User: Ribonuclease H, an enzyme that cleaves the RNA in RNA–DNA hybrids, offers a mixed surface here: helix, loop and strand, with charged side chains among aromatic rings and exposed backbone. How does a nanobody cover the nonpolar parts while satisfying the polar ones?

The bacterial target is: MLHIRAYIDGAAKGNPGYAGAGILLIDEKDNAELMRLSVPLGKQTNNIAEYSALIIALEKSLELGAERIDIFSDSQLLVRQMTGEYKIKNQAIAKIAMKAYNLLARFEKYGFKYIPREQNKIADHLASLAAAAQ

The starting nanobody is: QVQLVESGGGLVQAGDSLRLSCAASGLTLSGRNIGWFRQAPGREREFVASILRSGGIIYGTDSVKGRFAISRDNAKNTMYLQMNSLKPEDTAVYYCAASSGTEWNFSYDYWGQGTQVTVSS

Here is the predicted structure of the unmutated complex.
């Protein structure tokens, strides 16, 4: 019964600008690090980078066999949009959210939690590294 | 005791319409994320449509968006899925679901037993 805590962040040098996704996957049972990823995204807006990190985290967690996932993000917009508190009006983001909901449907349980940036340092660093390496 | 009960499934021909209903007891659907999911044998569970607590509607694919409509009747505490122009690919067990209605976690904690929809060519 694999339960993952997924820390995600997107970074862009400019909006739009060269962007990166940072992902850290932790096993909830023993707090062990399962994976960290720094993924270049090309030129993207900040918000697209954030959502791209979400998709990568969901896909990788499913590949690892996770049955539960909790997503931690320092983007209040992403968290509130994905939990249904805010409407998604941007069509590009809506398309990514559609994909995210399909991936989420494959988990038994999932949740989203806002965390302050200072509590998301590893994912932030990974995203910044990918953005800078382009 | 929370219960979600689907009805309205069945065997139909391609091109037909069906309306699925999901009656809720023990919880109130308003103020929650509510939705429909489906699963065909040997396939992963697929998101079909949701009404978010914000009132926004999300569909799982563009094909579904053009053919299916999710709705809610708060007075009857019931949600619906109108399915038009059905295709054999829509064959699946359809489940309704509701979130716990709490906090920023929005796992779908309540699920119906499912209703079979079979679309023959």
């Amino acid at each position: 019964m694999l339960h993952i805590r997924a820390y995600i962040d997107g970074a862009a040098k400019g909006n739009p600008g060269y962007a990166g996704a940072g992902i850290l996957l932790i096993d909830e049972k023993d707090n062990a690090e399962l994976m960290r990823l720094s993924v270049p995204l090309g030129k993207q807006t900040n918000n697209i980078a954030e959502y791209s990190a979400l998709i990568i985290a969901l896909e990788k967690s499913l590949e690892l066999g996770a049955e539960r996932i909790d997503i931690f993000s320092d983007s209040q917009l992403l968290v509130r949009q994905m939990t249904g508190e805010y409407k998604i009006k941007n069509q590009a983001i809506a398309k990514i959210a559609m994909k995210a909901y399909n991936l989420l449907a494959r988990f038994e349980k999932y949740g989203f939690k806002y965390i302050p940036r200072e509590q998301n340092k590893i994912a932030d660093h990974l995203a910044s590294l990918a953005a800078a390496a382009q | 005791q929370v219960q979600l009960v689907e009805s309205g499934g069945g065997l139909v021909q391609a091109g037909d319409s069906l309306r699925l209903s999901c009656a809720a007891s023990g919880l109130t659907l308003s103020g929650r994320n509510i939705g429909w999911f489906r699963q065909a044998p040997g396939r992963e569970r697929e998101f079909v449509a949701s009404i978010l607590r914000s009132g926004g509607i999300i569909y799982g694919t563009d094909s579904v968006k053009g053919r299916f409509a999710i709705s809610r009747d708060n007075a009857k505490n019931t949600m619906y899925l109108q399915m038009n122009s059905l295709k054999p690919e829509d064959t699946a067990v359809y489940y309704c679901a509701a979130s716990s209605g709490t906090e920023w976690n929005f796992s779908y904690d309540y699920w119906g037993q499912g209703t079979q929809v079979t679309v023959s060519s």

Expert: We can compare substitutions round by round against the parent sequence, the best design so far. All structures and outcomes here come from computed predictions, not measurements. Numbering is sequential along each chain, rather than following an antibody scheme.

User: What's the likely effect of L52F in CDR2 with F106H in CDR3?

Expert: Likely a large gain in binding. Binder F52 keeps leucine's contact with target G84 and also reaches Y101. Binder H106 gives up target M82, retains T83 and Y110, and adds G111 and F112, with hydrogen bonds to Y110 and the F112 backbone. A polar ring plausibly suits this exposed strand, though the substitutions share the credit. Both enter the parent sequence.

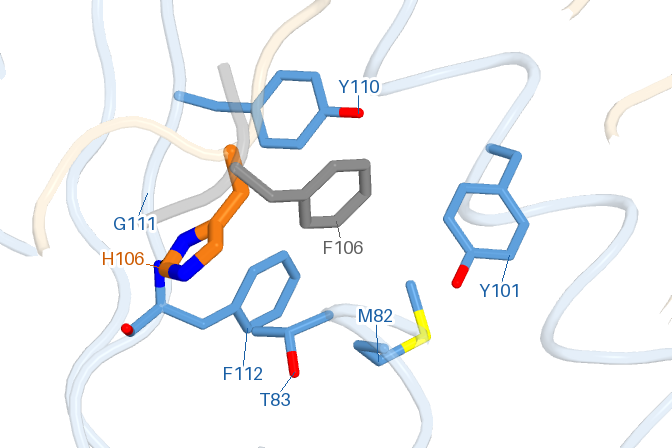
F106H near target T83, Y110 and F112, with the old side chain gray, the new one orange and target residues blue. Throughout, dashed lines are the polar contacts of just the one model drawn; only those that persist from model to model count as bonds in the text.

User: What is the expected binding outcome of F52D?

Expert: Probably greatly diminished binding. Aspartate still touches target G84 but loses Y101. A short, charged side chain seems a poor replacement for a ring resting against tyrosine. F52 stays.

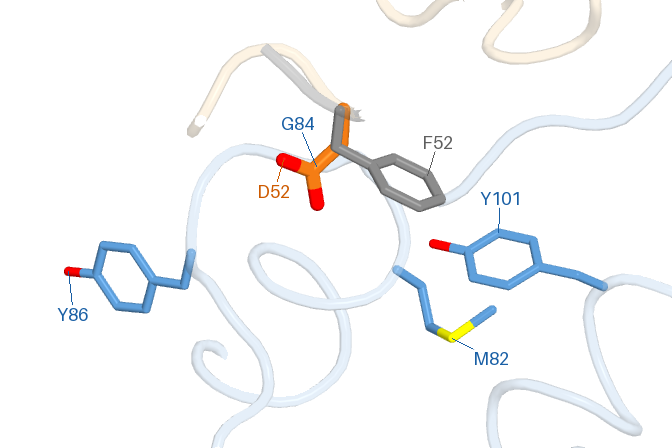
F52D with target G84 and Y101.

User: Would F52L with S107F, in CDR3, make the binder better?

Expert: Probably not; it looks worse. Leucine loses target Y101. The new phenylalanine reaches target T83 and Y101, but serine's backbone hydrogen bond to Y110 disappears, as do some hydrogen bonds from binder H106. The added bulk may disturb the strand pairing, though either substitution could contribute. Neither is kept.

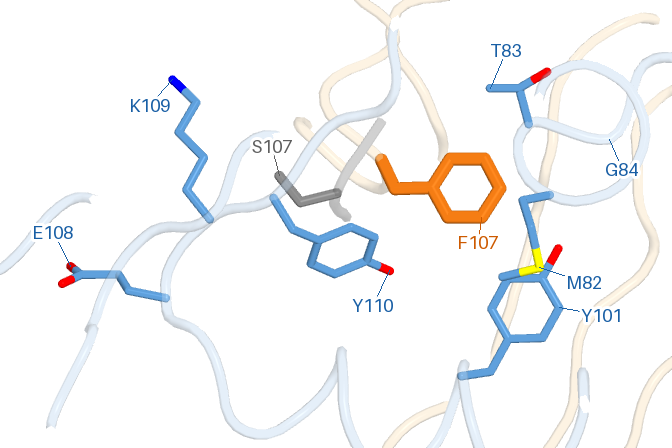
S107F with target T83, Y101, K109 and Y110.

User: What's the likely effect of G56N in CDR2?

Expert: Likely a gain in binding. Glycine only grazes target K87, whereas asparagine lies against it and hydrogen-bonds to the G84 backbone. Binder F52 also gains target T83, although binder N33 and S54 each lose a hydrogen bond. The amide appears well matched to this loop's exposed backbone, and N56 joins the parent sequence.

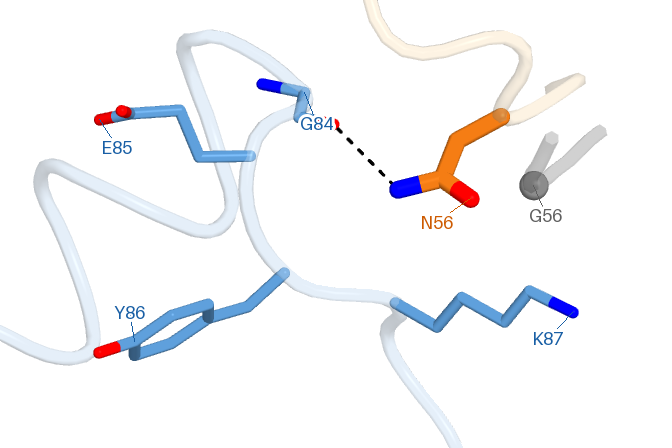
G56N beside target loop residues G84 to K87.

User: What is the expected binding outcome of Y108R with D109E, both in CDR3?

Expert: Probably greatly diminished binding. Arginine hydrogen-bonds to the backbone of target F107 and contacts Y110, which tyrosine only brushes. However, glutamate loses aspartate's salt bridge to target K109, and binder N56 loses its bond to target G84. Keeping the charge does not guarantee keeping the geometry. The pair is dropped.

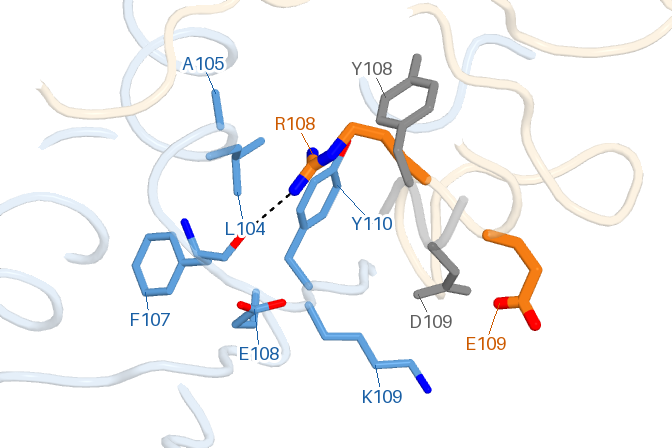
Y108R and D109E near target F107, K109 and Y110.

User: Would N105E with S107D, also in CDR3, make the binder better?

Expert: Probably not; it looks worse. Both acids form salt bridges with target K109, which the original residues merely touch. Yet binder positions 106 and 107 both lose their backbone-to-backbone hydrogen bonds with target Y110. Exposed charge pairs may be poor compensation for strand pairing. The parent sequence stands.

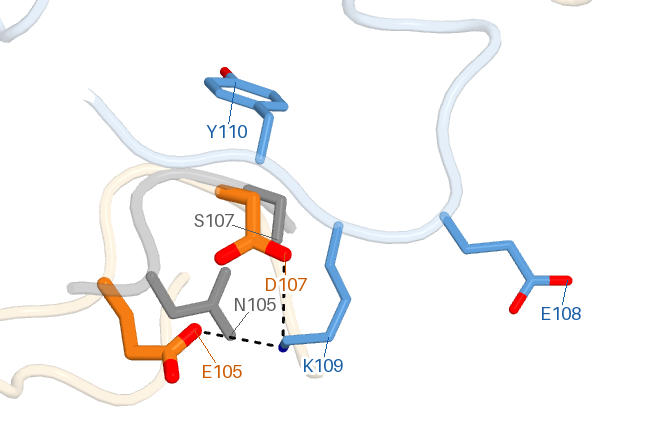
N105E and S107D with target E108, K109 and Y110.

User: What's the likely effect of Y59M in CDR2 with S107T?

Expert: Likely a large loss in binding. Methionine, like tyrosine, scarcely meets target M98. Threonine keeps target K109 but loses Y110, including the backbone hydrogen bond, and binder F47 stops packing against target N102. Threonine's extra methyl may crowd the strand, but its effect isn't isolated. Both are discarded.

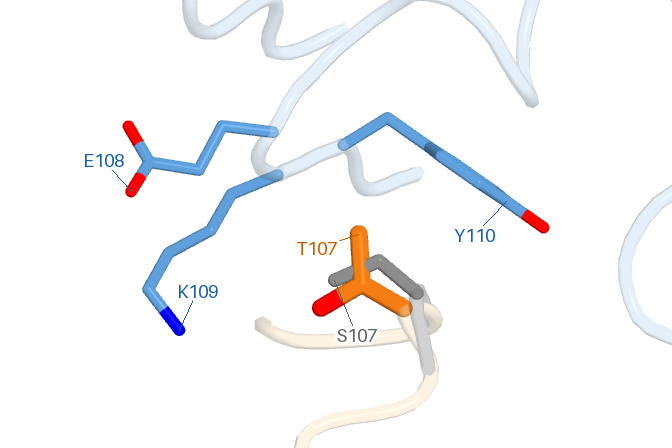
S107T with target E108, K109 and Y110.

User: What is the expected binding outcome of N56Y with Y59L?

Expert: Probably diminished binding. Binder Y56 still lies against target K87, but trades asparagine's hydrogen bond to G84 for one to the I88 backbone. Leucine remains marginal at target M98, while neighboring binder G60 loses its hydrogen bond to target N102. Either change could be responsible, and neither carries forward.

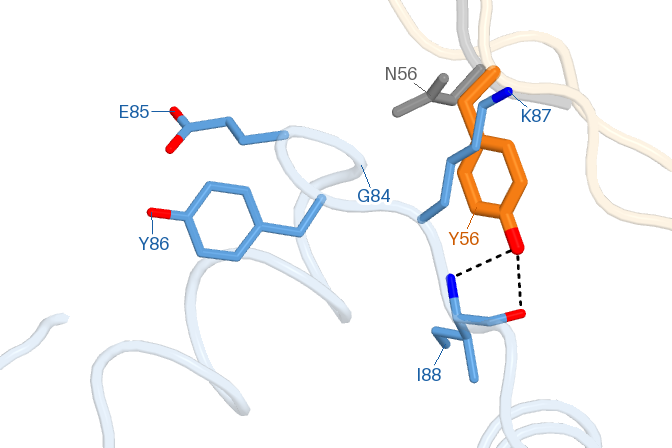
N56Y beside target G84, K87 and I88.

User: Would I58A in CDR2 with S107G make the binder better?

Expert: Probably, yes. Alanine still contacts target Y101. Glycine sheds serine's packing against target K109 and Y110 but preserves the backbone bond to Y110. Binder N105 settles against K109, while binder D109 loses its salt bridge. Smaller side chains may let the surfaces fit more comfortably, though I can't credit either alone. Both enter the parent sequence.

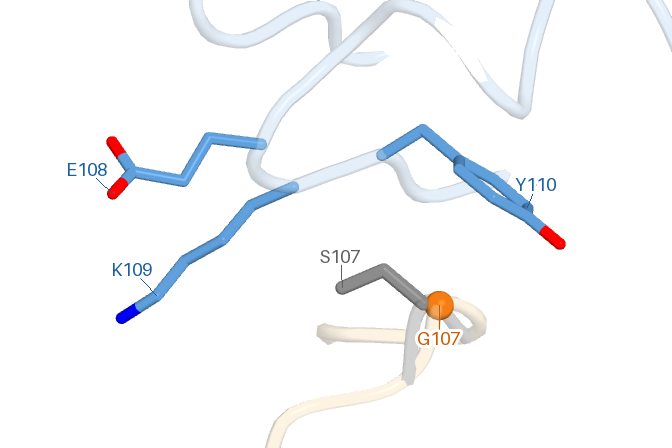
S107G with target E108, K109 and Y110.

User: What's the likely effect of Y59F?

Expert: Likely no real change. Both rings only skim target M98, so the hydroxyl seems to contribute little. The parent sequence keeps tyrosine.

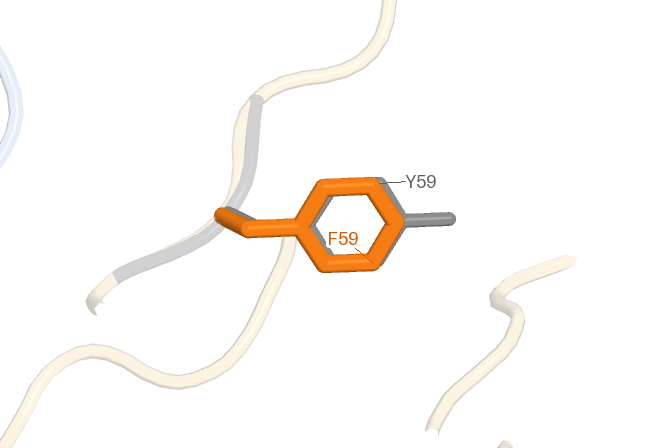
Y59F, with no target residue close enough to be drawn.

User: What is the expected binding outcome of F52L with D109W?

Expert: Probably greatly diminished binding. In the parent sequence, F52 covers target T83, G84 and Y101, while D109 has only a glancing contact with target K109. The variant has no reliably predicted placement on the target, so new contacts can't explain the result. It is set aside.

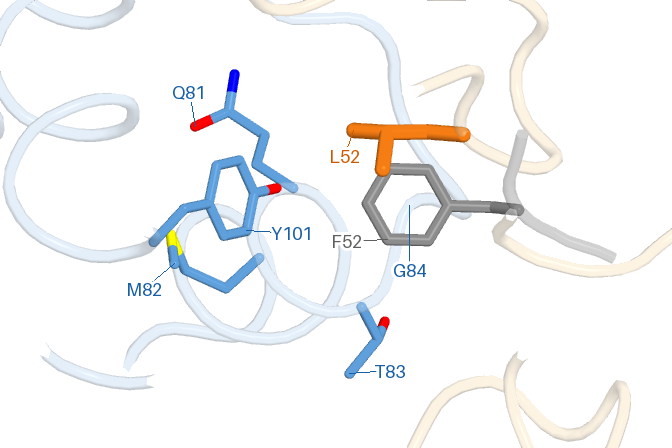
F52L with target T83, G84 and Y101.

User: Would A58I with D109N make the binder better?

Expert: Probably not; it looks much worse. Isoleucine contacts target Y101 just as alanine does. Asparagine loses aspartate's faint contact with target K109, and binder D62 loses target M98. Restored bulk or lost charge could matter, but these small contact changes don't explain so large a drop. Neither is kept.

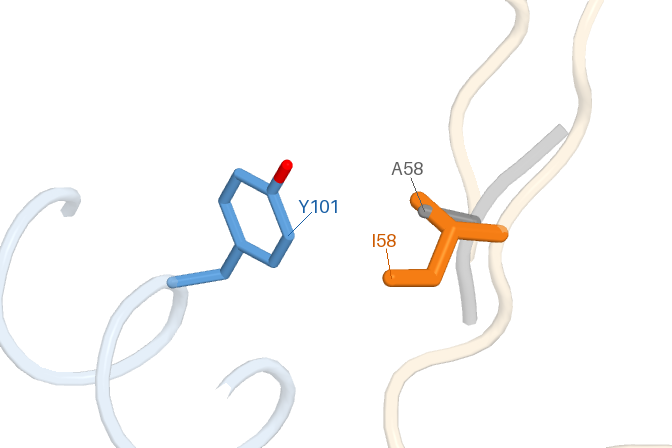
A58I beside target Y101.

User: What's the likely effect of S54G in CDR2 with N105W?

Expert: Likely a loss in binding. Tryptophan extends beyond target K109 to H3, D70 and Y110, and binder D109 regains its salt bridge. Glycine, however, loses serine's hydrogen bond to the target G84 backbone. That bond may be worth more than the added coverage, or tryptophan may fit this polar patch poorly. The parent sequence stays.

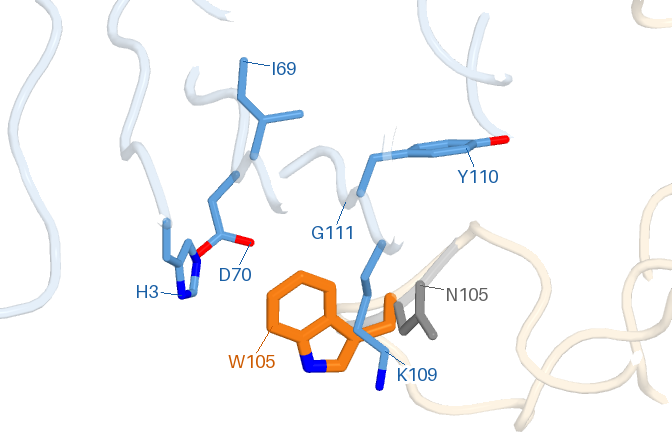
N105W with target H3, D70, K109 and Y110.

User: What is the expected binding outcome of Y108I?

Expert: Probably greatly diminished binding. Isoleucine presses against target Y110, which tyrosine only grazes, and the nanobody shifts. Binder R53 gains a salt bridge to target E85, but binder F52, N56 and D62 lose their links to target T83, G84 and M98, respectively. Branching close to the backbone may alter how CDR3 sits. Tyrosine remains.

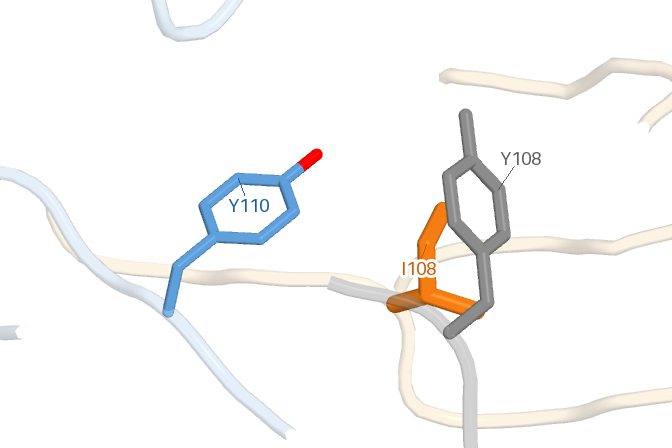
Y108I beside target Y110.

User: Would Y108M make the binder better?

Expert: Probably not; it looks unchanged. Methionine only brushes target E108, and binder N105 gains a hydrogen bond to the target Y110 backbone. A ring therefore seems unnecessary here, and a flexible, unbranched chain may avoid isoleucine's disruption. The parent sequence is retained.

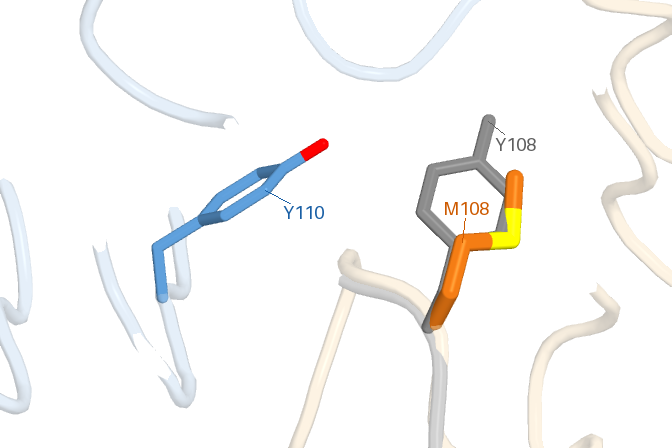
Y108M beside target Y110.

User: What's the likely effect of F52L alone?

Expert: Likely a large loss in binding. Leucine touches target G84 and Y101 but loses T83. Binder N56 loses its bond to target G84 and binder D62 leaves target M98, despite new hydrogen bonds from binder N33 and S54. This isolates position 52 and suggests that a broad ring spans the loop and helix better than a smaller nonpolar group. F52 stays.

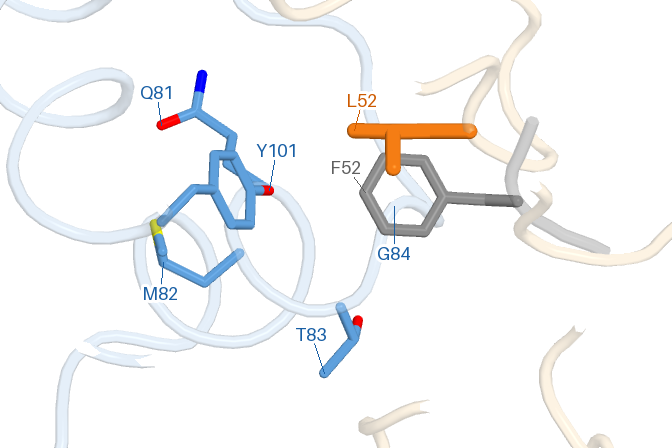
F52L with target T83, G84 and Y101.

User: What is the expected binding outcome of Y59L alone?

Expert: Probably diminished binding. Either side chain hardly reaches target M98, but with leucine, binder A58, G60 and D62 lose target Y101, N102 and M98, respectively. Since phenylalanine is tolerated, a ring here may hold that stretch of the nanobody against the helix. Y59 stays.

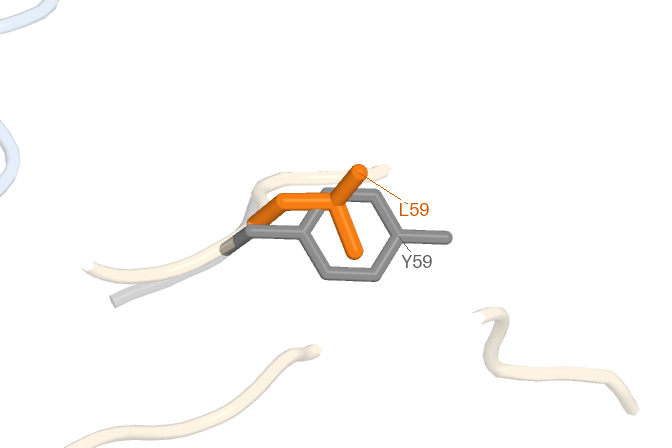
Y59L, with no target residue near enough to be shown.

User: Which design comes out best overall?

Expert: The parent sequence from round nine, carrying L52F, G56N, I58A, F106H and S107G. Its interface is confidently modelled, and it is predicted to bind far better than the starting nanobody.

Its sequence is: QVQLVESGGGLVQAGDSLRLSCAASGLTLSGRNIGWFRQAPGREREFVASIFRSGNIAYGTDSVKGRFAISRDNAKNTMYLQMNSLKPEDTAVYYCAASSGTEWNHGYDYWGQGTQVTVSS

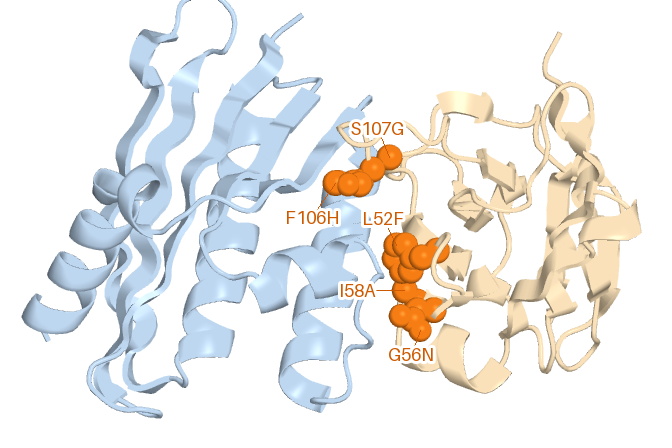
The whole final complex, with the target pale blue, the binder pale orange and side chains that differ from the start as orange spheres.

User: So what does this target want from a binder?

Expert: The predictions favor three connected patches. At the target's T83–K87 stretch, they favor an aromatic ring at binder position 52 that also reaches target Y101, with the small polar S54 and N56 hydrogen-bonding to the target G84 backbone.

Along the target's Y110–F112 strand, they favor backbone pairing, with a hydrogen-bonding histidine at binder position 106 and glycine at 107, although each arrives with another substitution. Every variant with something larger than serine at 107 loses that position's backbone bond.

On the target's M98–R106 helix, the favored design has a small alanine at binder position 58 against Y101. Binder framework residues supply the rest: F37 and F47 provide aromatic packing, G60 hydrogen-bonds to target N102, and E44 forms a salt bridge with target R106. Those framework positions are never varied.

The predictions argue against leucine or aspartate at binder position 52, leucine at 59 and isoleucine at 108. Replacing binder D109 also looks risky, though it is never changed alone. Above all, they discourage adding salt bridges or bulk at the expense of hydrogen bonds to the target's backbone.